The target was a DUF4280 domain-containing protein from Aneurinibacillus.

Target sequence: MSVKVFDSNGGGQSYVVTGAVLSCSQGSAKSKLQTPFSHGVYSRGKAQMNIMDYKPNVNIMPFGVCSSMANPAVAAATAANNGRLTKMPCTPIVTMPWLNGKQNVLIAKHPALMNKCTNYCIYKGTISIEDDGQE

Starting minibinder sequence: QEEDEILPSEYSQDDTEPVLLGPEMYYMTPKEAKKLVKKMPKKMKKRLKKMKKNAMTVRFKGKKYLFVKNKDGFFIWRIR

Folding the sequences together gives this model.
């Protein structure tokens, strides 16, 4: 008789912890997922995150410089540079919780954050989780 | 005196409700979880598979665990 247990990377889904690596489709660099305090659920000493951990400069750290013309700073700098794309510091603006959380497993009363979760910056950046942080 | 046992978990109100994690729960890596399950008696494993609940609290050798059912198996947290 065998009881199957999940591999954190098996089945294509894993729980995300503080220190996870994030990417933005408009950003020059990857960044980190962070929290000022734990929800009380841990993996290997790192706090597990939930879908409400989406606040800019608190949970979602900047992605270097932004290349999106939807970013007013980028648009202005590009215009001043004779129309040549000029990137500006990332100032993420994320106004909604992460999508595709684990709906039946709640951390601090909100769905657990999963490696497949995505989010969006209003400057047209798609934010993805590149590494769940569990190593 | 604590005995080995498997009970419906207090961290789930019923099978239709989400499982509430925390505080002081520690996710077991698949390697750790497989080692735990390997040590469990066959009759305990049979009970675990037969239970229809989405979450179960398992007491085994003086430690307490949360088993959360998913269609492919279980996620396991140690409860401190």
């Amino acid at each position: 008789m065998s009881v199957k247990v999940f591999d954190s990377n098996g089945g294509g889904q894993s729980y995300v912890v503080t220190g996870a690596v994030l990417s933005c489709s408009q950003g020059s660099a990857k960044s980190k997922l962070q929290t000022p305090f734990s929800h009380g659920v841990y993996s290997r000493g790192k706090a597990q995150m939930n879908i409400m951990d989406y606040k800019p400069n608190v949970n979602i750290m900047p992605f270097g410089v932004c290349s999106s013309m939807a970013n007013p700073a980028v648009a202005a700098a590009t215009a001043a540079n004779n129309g040549r794309l000029t990137k500006m510091p990332c100032t993420p603006i994320v106004t909604m919780p992460w999508l595709n959380g684990k709906q039946n497993v709640l951390i601090a009363k909100h769905p657990a954050l999963m490696n497949k979760c995505t989010n969006y910056c209003i400057y047209k950046g798609t934010i993805s989780i590149e590494d769940d942080g569990q190593e | 005196q604590e005995e080995d046992e498997i009970l419906p978990s207090e961290y789930s109100q019923d099978d239709t409700e989400p499982v509430l994690l925390g505080p002081e729960m520690y996710y077991m890596t698949p390697k750790e979880a497989k080692k735990l399950v390997k040590k469990m008696p066959k009759k305990m494993k049979k009970r675990l598979k037969k239970m229809k609940k989405n979450a179960m609290t398992v007491r085994f050798k003086g430690k307490k665990y949360l088993f959360v059912k998913n269609k492919d198996g279980f996620f396991i947290w140690r409860i401190r």

Every structure and every verdict on binding here is a prediction from a modeled interface, not a measurement.

The first variant put isoleucine in place of the binder's Lys34 and threonine in place of Trp77. Lys34, in helix 1, had rested on the target's Val5, while Trp77, in strand 6, lay against target Tyr15 and hydrogen-bonded to Gln48. The pair underperformed the starting design in silico. No reliable pose emerged, so neither edit could be singled out, although threonine would be expected to cover much less of Tyr15 than an indole ring.

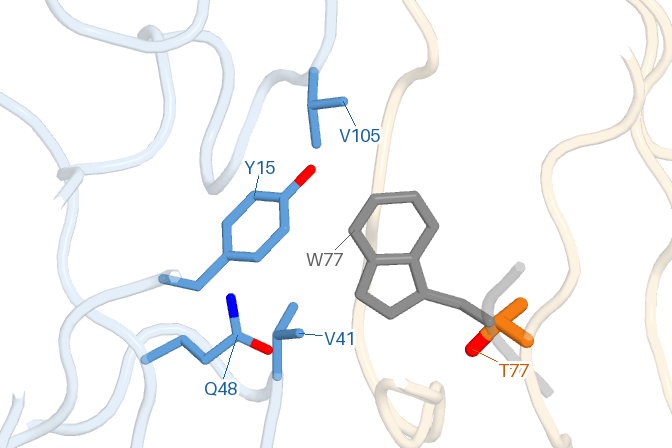
Threonine (orange) in place of Trp77 (gray), with target residues Tyr15, Val41, Gln48 and Val105 in blue. Here and below, any dashes link polar atoms that lie close in one sampled model; the discussion ignores those that don't recur across predictions.

Next came alanine in place of both Leu21 and Lys46. Leu21, in strand 2, had nestled among the target's Val41, Val105, Leu106 and Ile107 and made a backbone hydrogen bond with Leu106; Lys46, in helix 2, had no lasting contact. The calculation strongly disfavored this variant and could not place it with confidence. Removing leucine from that hydrophobic patch seemed the likelier cause, though the edits were not separated.

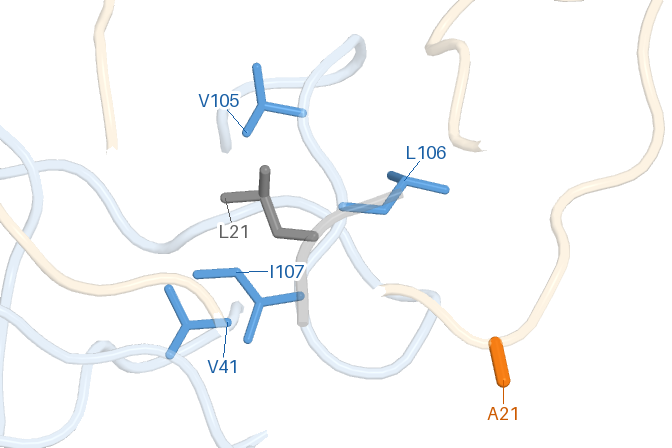
Alanine in place of Leu21, laid onto the earlier pose, with target Val41, Val105, Leu106 and Ile107.

Leucine in place of Val19 was paired with asparagine in place of Phe74. Both old residues sat in strands and hydrogen-bonded to the target backbone, Val19 at Asn104 and Leu106, Phe74 at Lys4 and Phe6. Phe74 also leaned on target Val3. The variant underperformed the start by a wide margin in silico, and its pose was uncertain. Valine and phenylalanine both suit extended strands, so either replacement may have unsettled the backbone pairing.

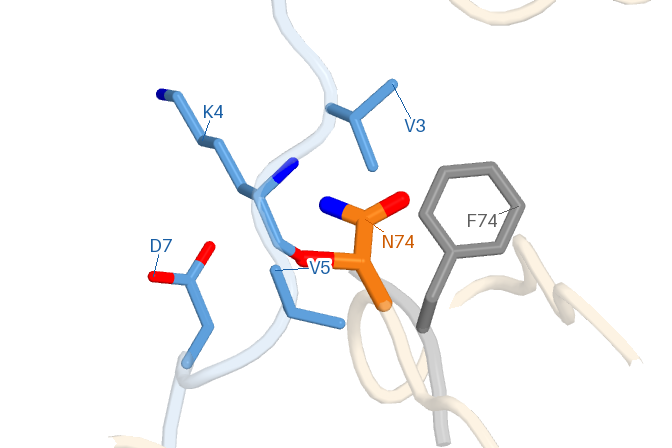
Asparagine in place of Phe74, beside target Val3, Lys4, Val5 and Asp7.

Another variant carried valine in place of Lys49 and tyrosine in place of Asp72. From helix 2, Lys49 had touched target Val3 and hydrogen-bonded to the backbone of Ser2, whereas the loop residue Asp72 only grazed target Lys4 and Phe6. The calculation disfavored the combination. There was no dependable pose to explain why, but a valine side chain can neither reach as far as lysine nor donate a hydrogen bond.

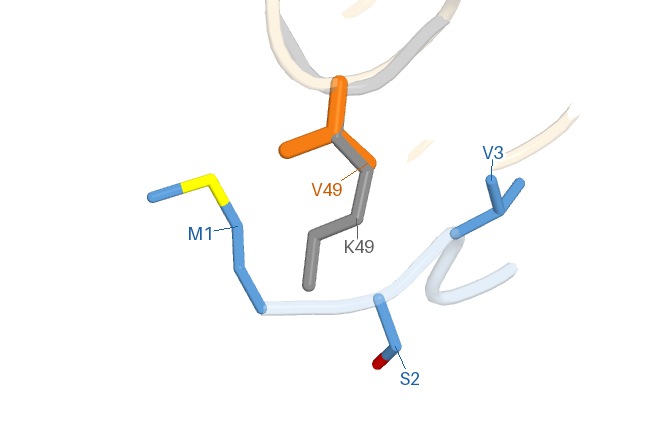
Valine in place of Lys49, near target Met1, Ser2 and Val3.

Glycine then went in place of Leu20, in strand 2, with alanine in place of Lys34. The old side chains had contacted target Leu106 and Val5, respectively. This variant was heavily disfavored by the calculation and gave no trustworthy pose. Glycine removes a hydrophobic contact and makes a strand more flexible, either of which could have mattered, but the alanine may have contributed too.

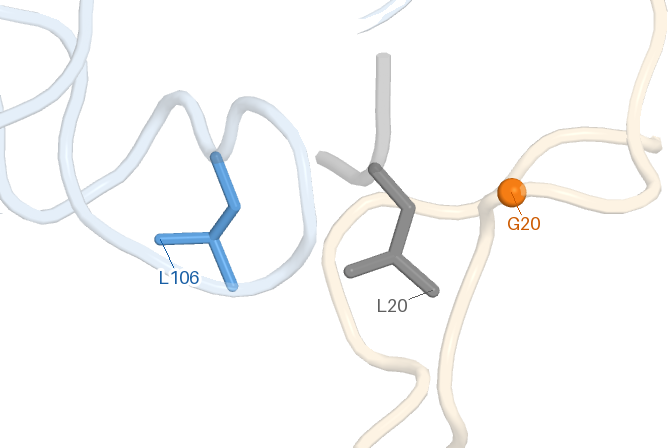
Glycine in place of Leu20, laid onto the earlier pose, next to target Leu106.

Leucine in place of Asp72, at the fringe of target Lys4 and Phe6, was tried alone. It performed about level with the start, which remained the running best. The leucine settled against Phe6, but that added contact apparently offered little net benefit.

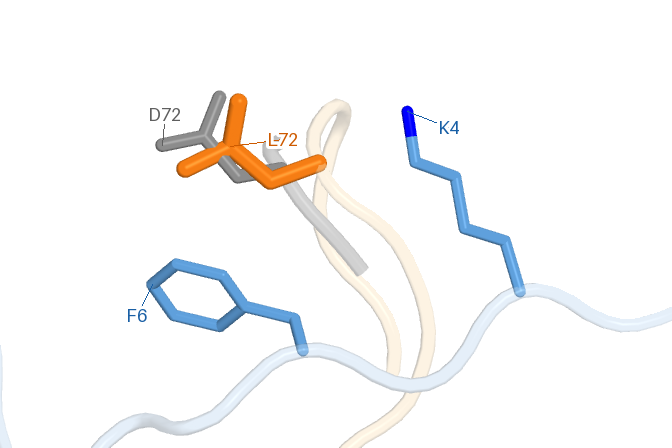
Leucine in place of Asp72, with target Lys4 and Phe6.

The next variant had glycine in place of Glu24 and leucine in place of Tyr27. Glu24, in a loop, had made a backbone hydrogen bond to target Gly40. Tyr27, in strand 3, made one to target Tyr42 and lay against Tyr15 and Ser43. Together the edits outperformed the start in silico and became the running best. Both new residues kept the same partners, so the contacts did not explain the gain. Glycine may have eased the turn, or leucine may have fitted more comfortably.

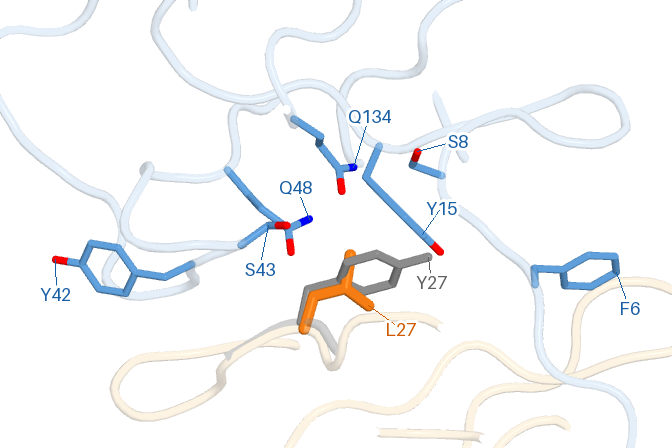
Leucine in place of Tyr27, among target residues including Tyr15, Tyr42 and Ser43.

On that background, tyrosine was put in place of Asn70, a loop residue that had touched target Phe6 and hydrogen-bonded to Lys102. The calculation disfavored the edit, and it was dropped. Tyrosine kept the Phe6 contact but bonded to the backbone of target Gly11 instead, while the binder's Phe75 picked up target Asp7. Leaving Lys102 without that polar partner may have cost more than these contacts returned.

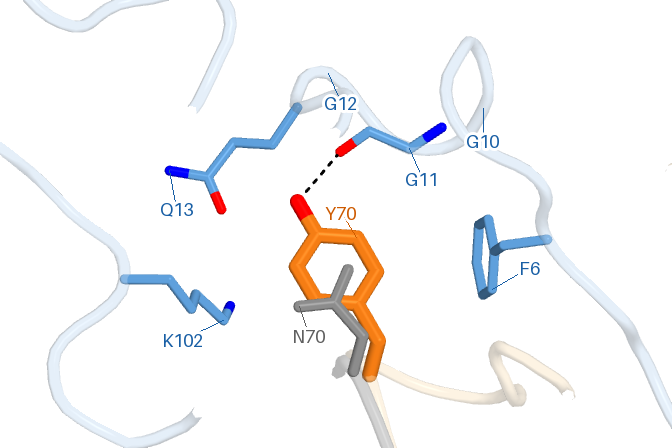
Tyrosine in place of Asn70, with target residues including Phe6, Gly11 and Lys102.

Lysine in place of Pro30 altered a helix 1 position that had rested on target Asp7. This variant outperformed the running best in silico and replaced it. Lysine still lay against Asp7, while binder Leu27 gained contact with target Ser8, and binder Phe75 with target Asp7 and Gly10. A positive charge near aspartate is reasonable, but no salt bridge appeared; removing proline may simply have let this target loop settle closer.

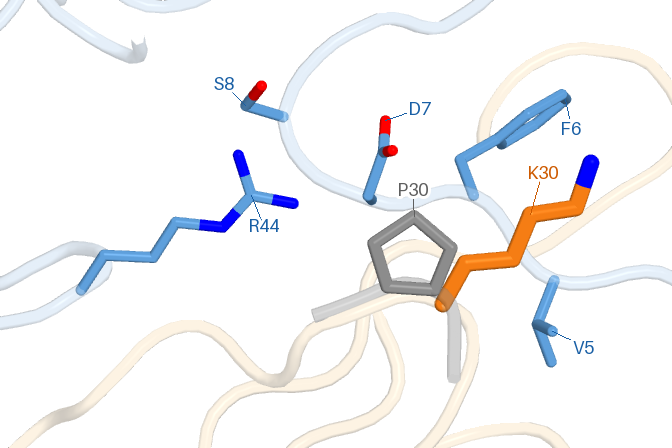
Lysine in place of Pro30, near target Val5, Phe6, Asp7, Ser8 and Arg44.

Tyrosine in place of Asn70 was then combined with glutamate in place of Phe75. Asn70 had contacted target Phe6 and Lys102, and Phe75, in strand 6, had spread across target Tyr15 and the stretch from Phe6 to Gly10. The calculation favored the pair, and both edits joined Gly24, Leu27 and Lys30 in the running best.

Tyr70 lay on target Phe6. Glu75 kept contact with Phe6 and Tyr15, hydrogen-bonded to Tyr15 and formed a salt bridge with target Lys102. Among other shifts, binder Lys30 gained a backbone hydrogen bond to target Asp7, and Trp77 lost its bond to target Gln48. Since tyrosine alone had been disfavored, glutamate plausibly supplied the partner that Lys102 lacked, although it was never introduced by itself.

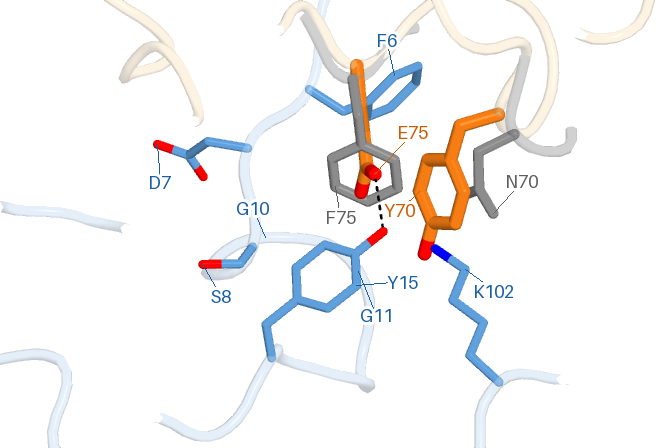
Glutamate in place of Phe75 and tyrosine in place of Asn70, with target residues including Phe6, Tyr15 and Lys102.

Methionine in place of Tyr70 exchanged the ring lying on target Phe6 for a flexible chain. The calculation showed no real preference, so tyrosine stayed. Methionine reached both Phe6 and Lys102 of the target, but binder Lys30 lost its bond to Asp7, and Lys46 and Lys71 lost contact with target Met1 and Phe6, respectively. An aromatic ring seemed dispensable here.

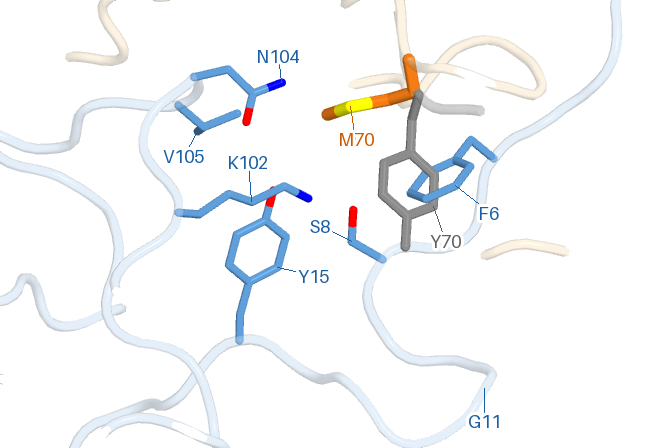
Methionine in place of Tyr70, with target residues including Phe6 and Lys102.

Methionine was also tried in place of Leu20, which had rested on target Leu106. The result was essentially a tie in silico, and leucine was retained. Methionine only brushed target Leu106 and Lys109. Set beside the earlier glycine variant, this suggested that supporting the strand might matter more here than tight packing.

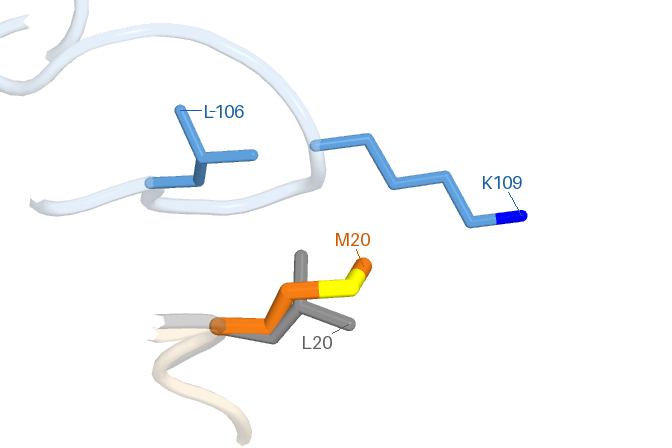
Methionine in place of Leu20, beside target Leu106 and Lys109.

Arginine in place of Trp77 replaced a ring that by now touched target Tyr15, Val41 and Gln48. It roughly matched the running best in silico and was not kept. Arginine hydrogen-bonded to Gln48, perhaps offsetting the lost ring contacts. Binder Lys30 also gave up its bond to target Asp7, and Glu75 its contact with target Phe6.

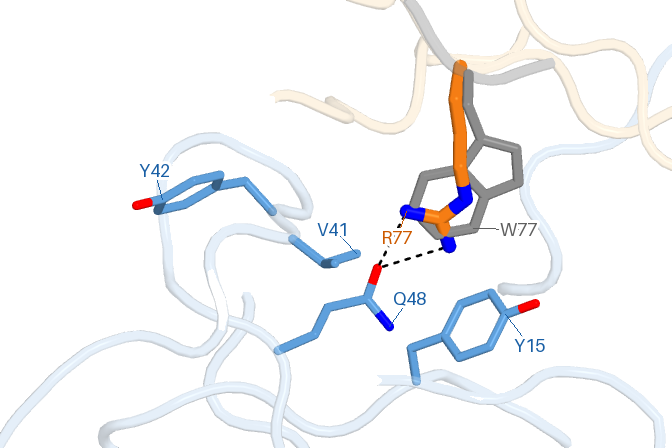
Arginine in place of Trp77, with target Tyr15, Val41, Tyr42 and Gln48.

Two loop edits followed, serine in place of Thr29 and aspartate in place of Tyr70. Thr29 had only skimmed target Asp7 and Arg44, while Tyr70 lay on target Phe6. The prediction hardly moved, and the running best stood. Serine made no persistent contact. Aspartate kept Phe6, formed a salt bridge with target Lys102 and hydrogen-bonded to Asn104, while binder Lys30 lost its bond to Asp7. With Glu75 already serving Lys102, another carboxylate may have been redundant.

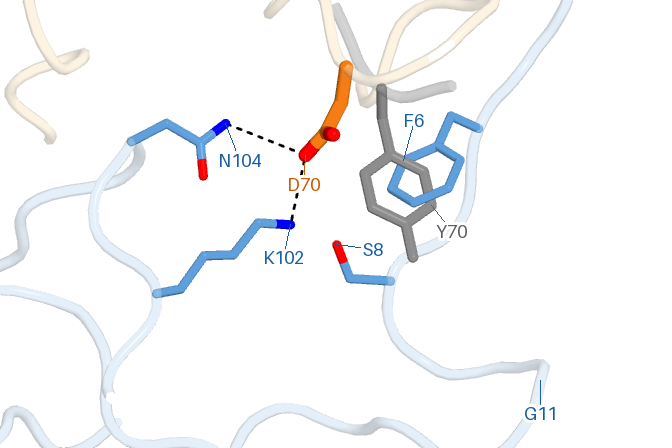
Aspartate in place of Tyr70, with target residues including Phe6, Lys102 and Asn104.

Glycine in place of Lys34 came with asparagine in place of Glu75. Lys34 had touched target Val5, and Glu75 had engaged target Phe6, Tyr15 and Lys102. In silico, this variant greatly underperformed the running best. Asparagine held on to Tyr15 and bonded to the backbone of Phe6, but the salt bridge was gone, and glycine scarcely reached Val5. The missing charge and a helix loosened by glycine could both have contributed.

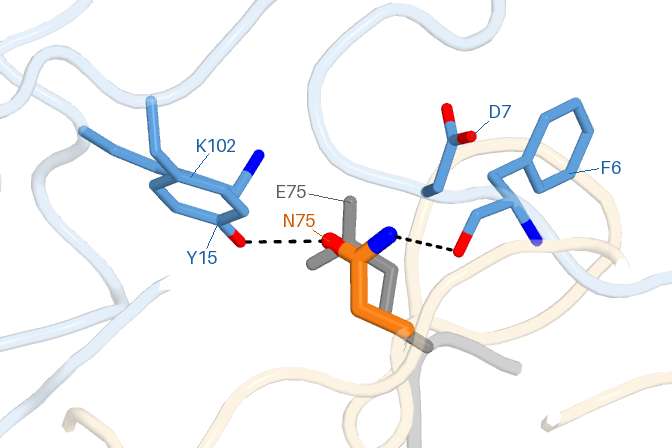
Asparagine in place of Glu75, with target Phe6, Asp7, Tyr15 and Lys102.

Aspartate in place of Glu75 kept the charge but shortened the side chain that had met target Phe6, Tyr15 and Lys102. The calculation disfavored it, so glutamate stayed. Aspartate still hydrogen-bonded to Tyr15 but lost the salt bridge and the packing against both rings. Binder Trp77 regained its bond to target Gln48, while Lys30 lost its bond to target Asp7 and Asp72 its packing against target Lys4. Charge alone seemed insufficient without the reach of glutamate's extra methylene.

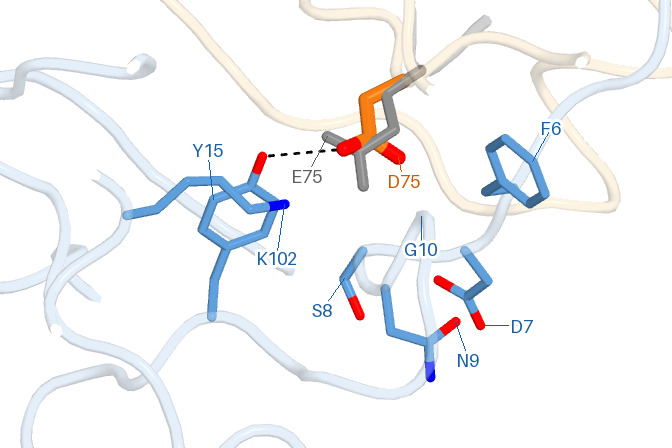
Aspartate in place of Glu75, with target residues including Phe6, Tyr15 and Lys102.

Alanine in place of Gly24 was tested with isoleucine in place of Leu27. Gly24 had bonded to the backbone of target Gly40, and Leu27 to that of Tyr42 while touching Tyr15 and Ser43. The pair underperformed in silico and was set aside. All those contacts survived, and isoleucine also touched target Ser8, so they offered no clear explanation. The loop may have preferred glycine's freedom, or the branching of isoleucine may have fitted less well.

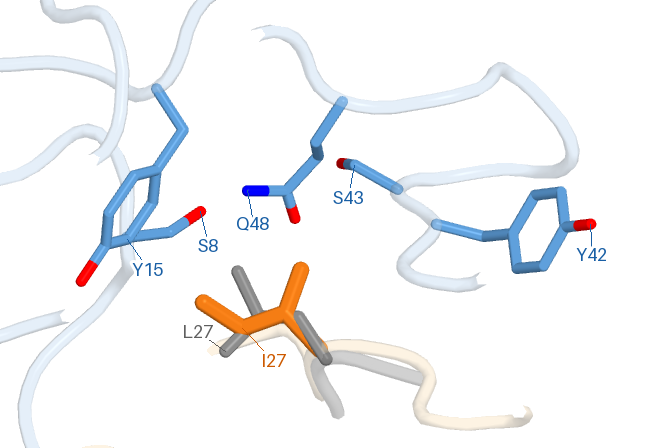
Isoleucine in place of Leu27, with target Ser8, Tyr15, Tyr42, Ser43 and Gln48.

Alanine was put in place of Asp72, which in the running best lay against target Lys4 and formed a salt bridge with it. The calculation rated the two designs about equally, and aspartate remained. Alanine made only glancing contact with target Lys4, Val5 and Phe6. Small gains elsewhere, including a backbone bond from binder Leu21 to target Ala108, came with losses at binder Lys30, Lys46 and Lys71. As with leucine earlier, the charge here appeared dispensable.

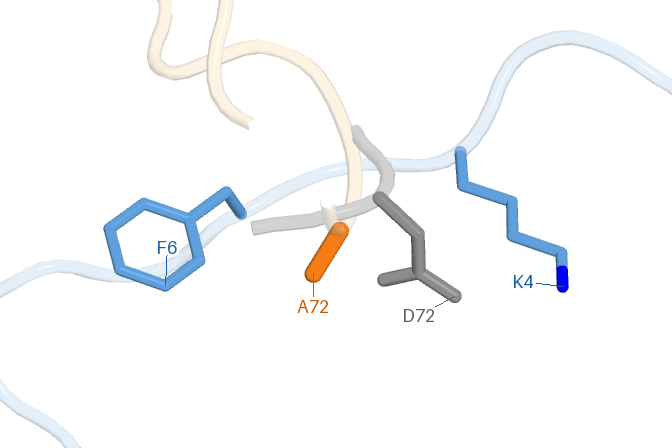
Alanine in place of Asp72, beside target Lys4 and Phe6.

The best design overall carried Gly24, Leu27, Lys30, Tyr70 and Glu75. It far outperformed the start in silico, and its interface was predicted with confidence.

Final sequence: QEEDEILPSEYSQDDTEPVLLGPGMYLMTKKEAKKLVKKMPKKMKKRLKKMKKNAMTVRFKGKKYLFVKYKDGFEIWRIR

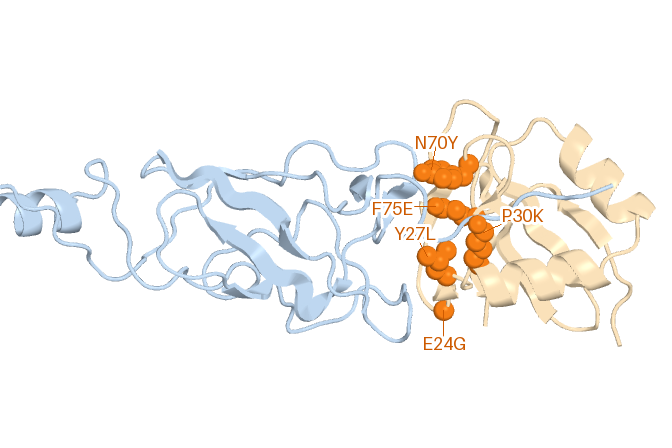
The whole final complex, with the target in pale blue, the binder in pale orange and the side chains that differ from the start as orange spheres.

The predictions favored a binder that paired its backbone with three stretches of the target: Val19 and Leu21 with target Asn104 and Leu106; Gly24, Met25 and Leu27 with target Gly40 and Tyr42; and Phe74 with target Lys4 and Phe6. On that framework, the preferred designs kept sizable hydrophobic side chains at binder positions 20, 21 and 74, with Leu21 facing target Val41, Val105 and Ile107, while the helices covered target Met1, Val3 and Val5. The calculation favored Gly24 and Leu27 as a pair, lysine over proline at position 30, and at position 75 a carboxylate long enough to reach both Tyr15 and Lys102 of the target.

With that glutamate present, binder position 70 accepted tyrosine, methionine or aspartate, position 72 accepted alanine, and position 77 took arginine about as well as tryptophan. The predictions argued against shortening Glu75 or leaving target Lys102 without a polar partner. On the evidence of paired edits only, they also argued against glycine at positions 20 and 34, and against smaller side chains in place of Leu21, Lys49, Phe74 and Trp77.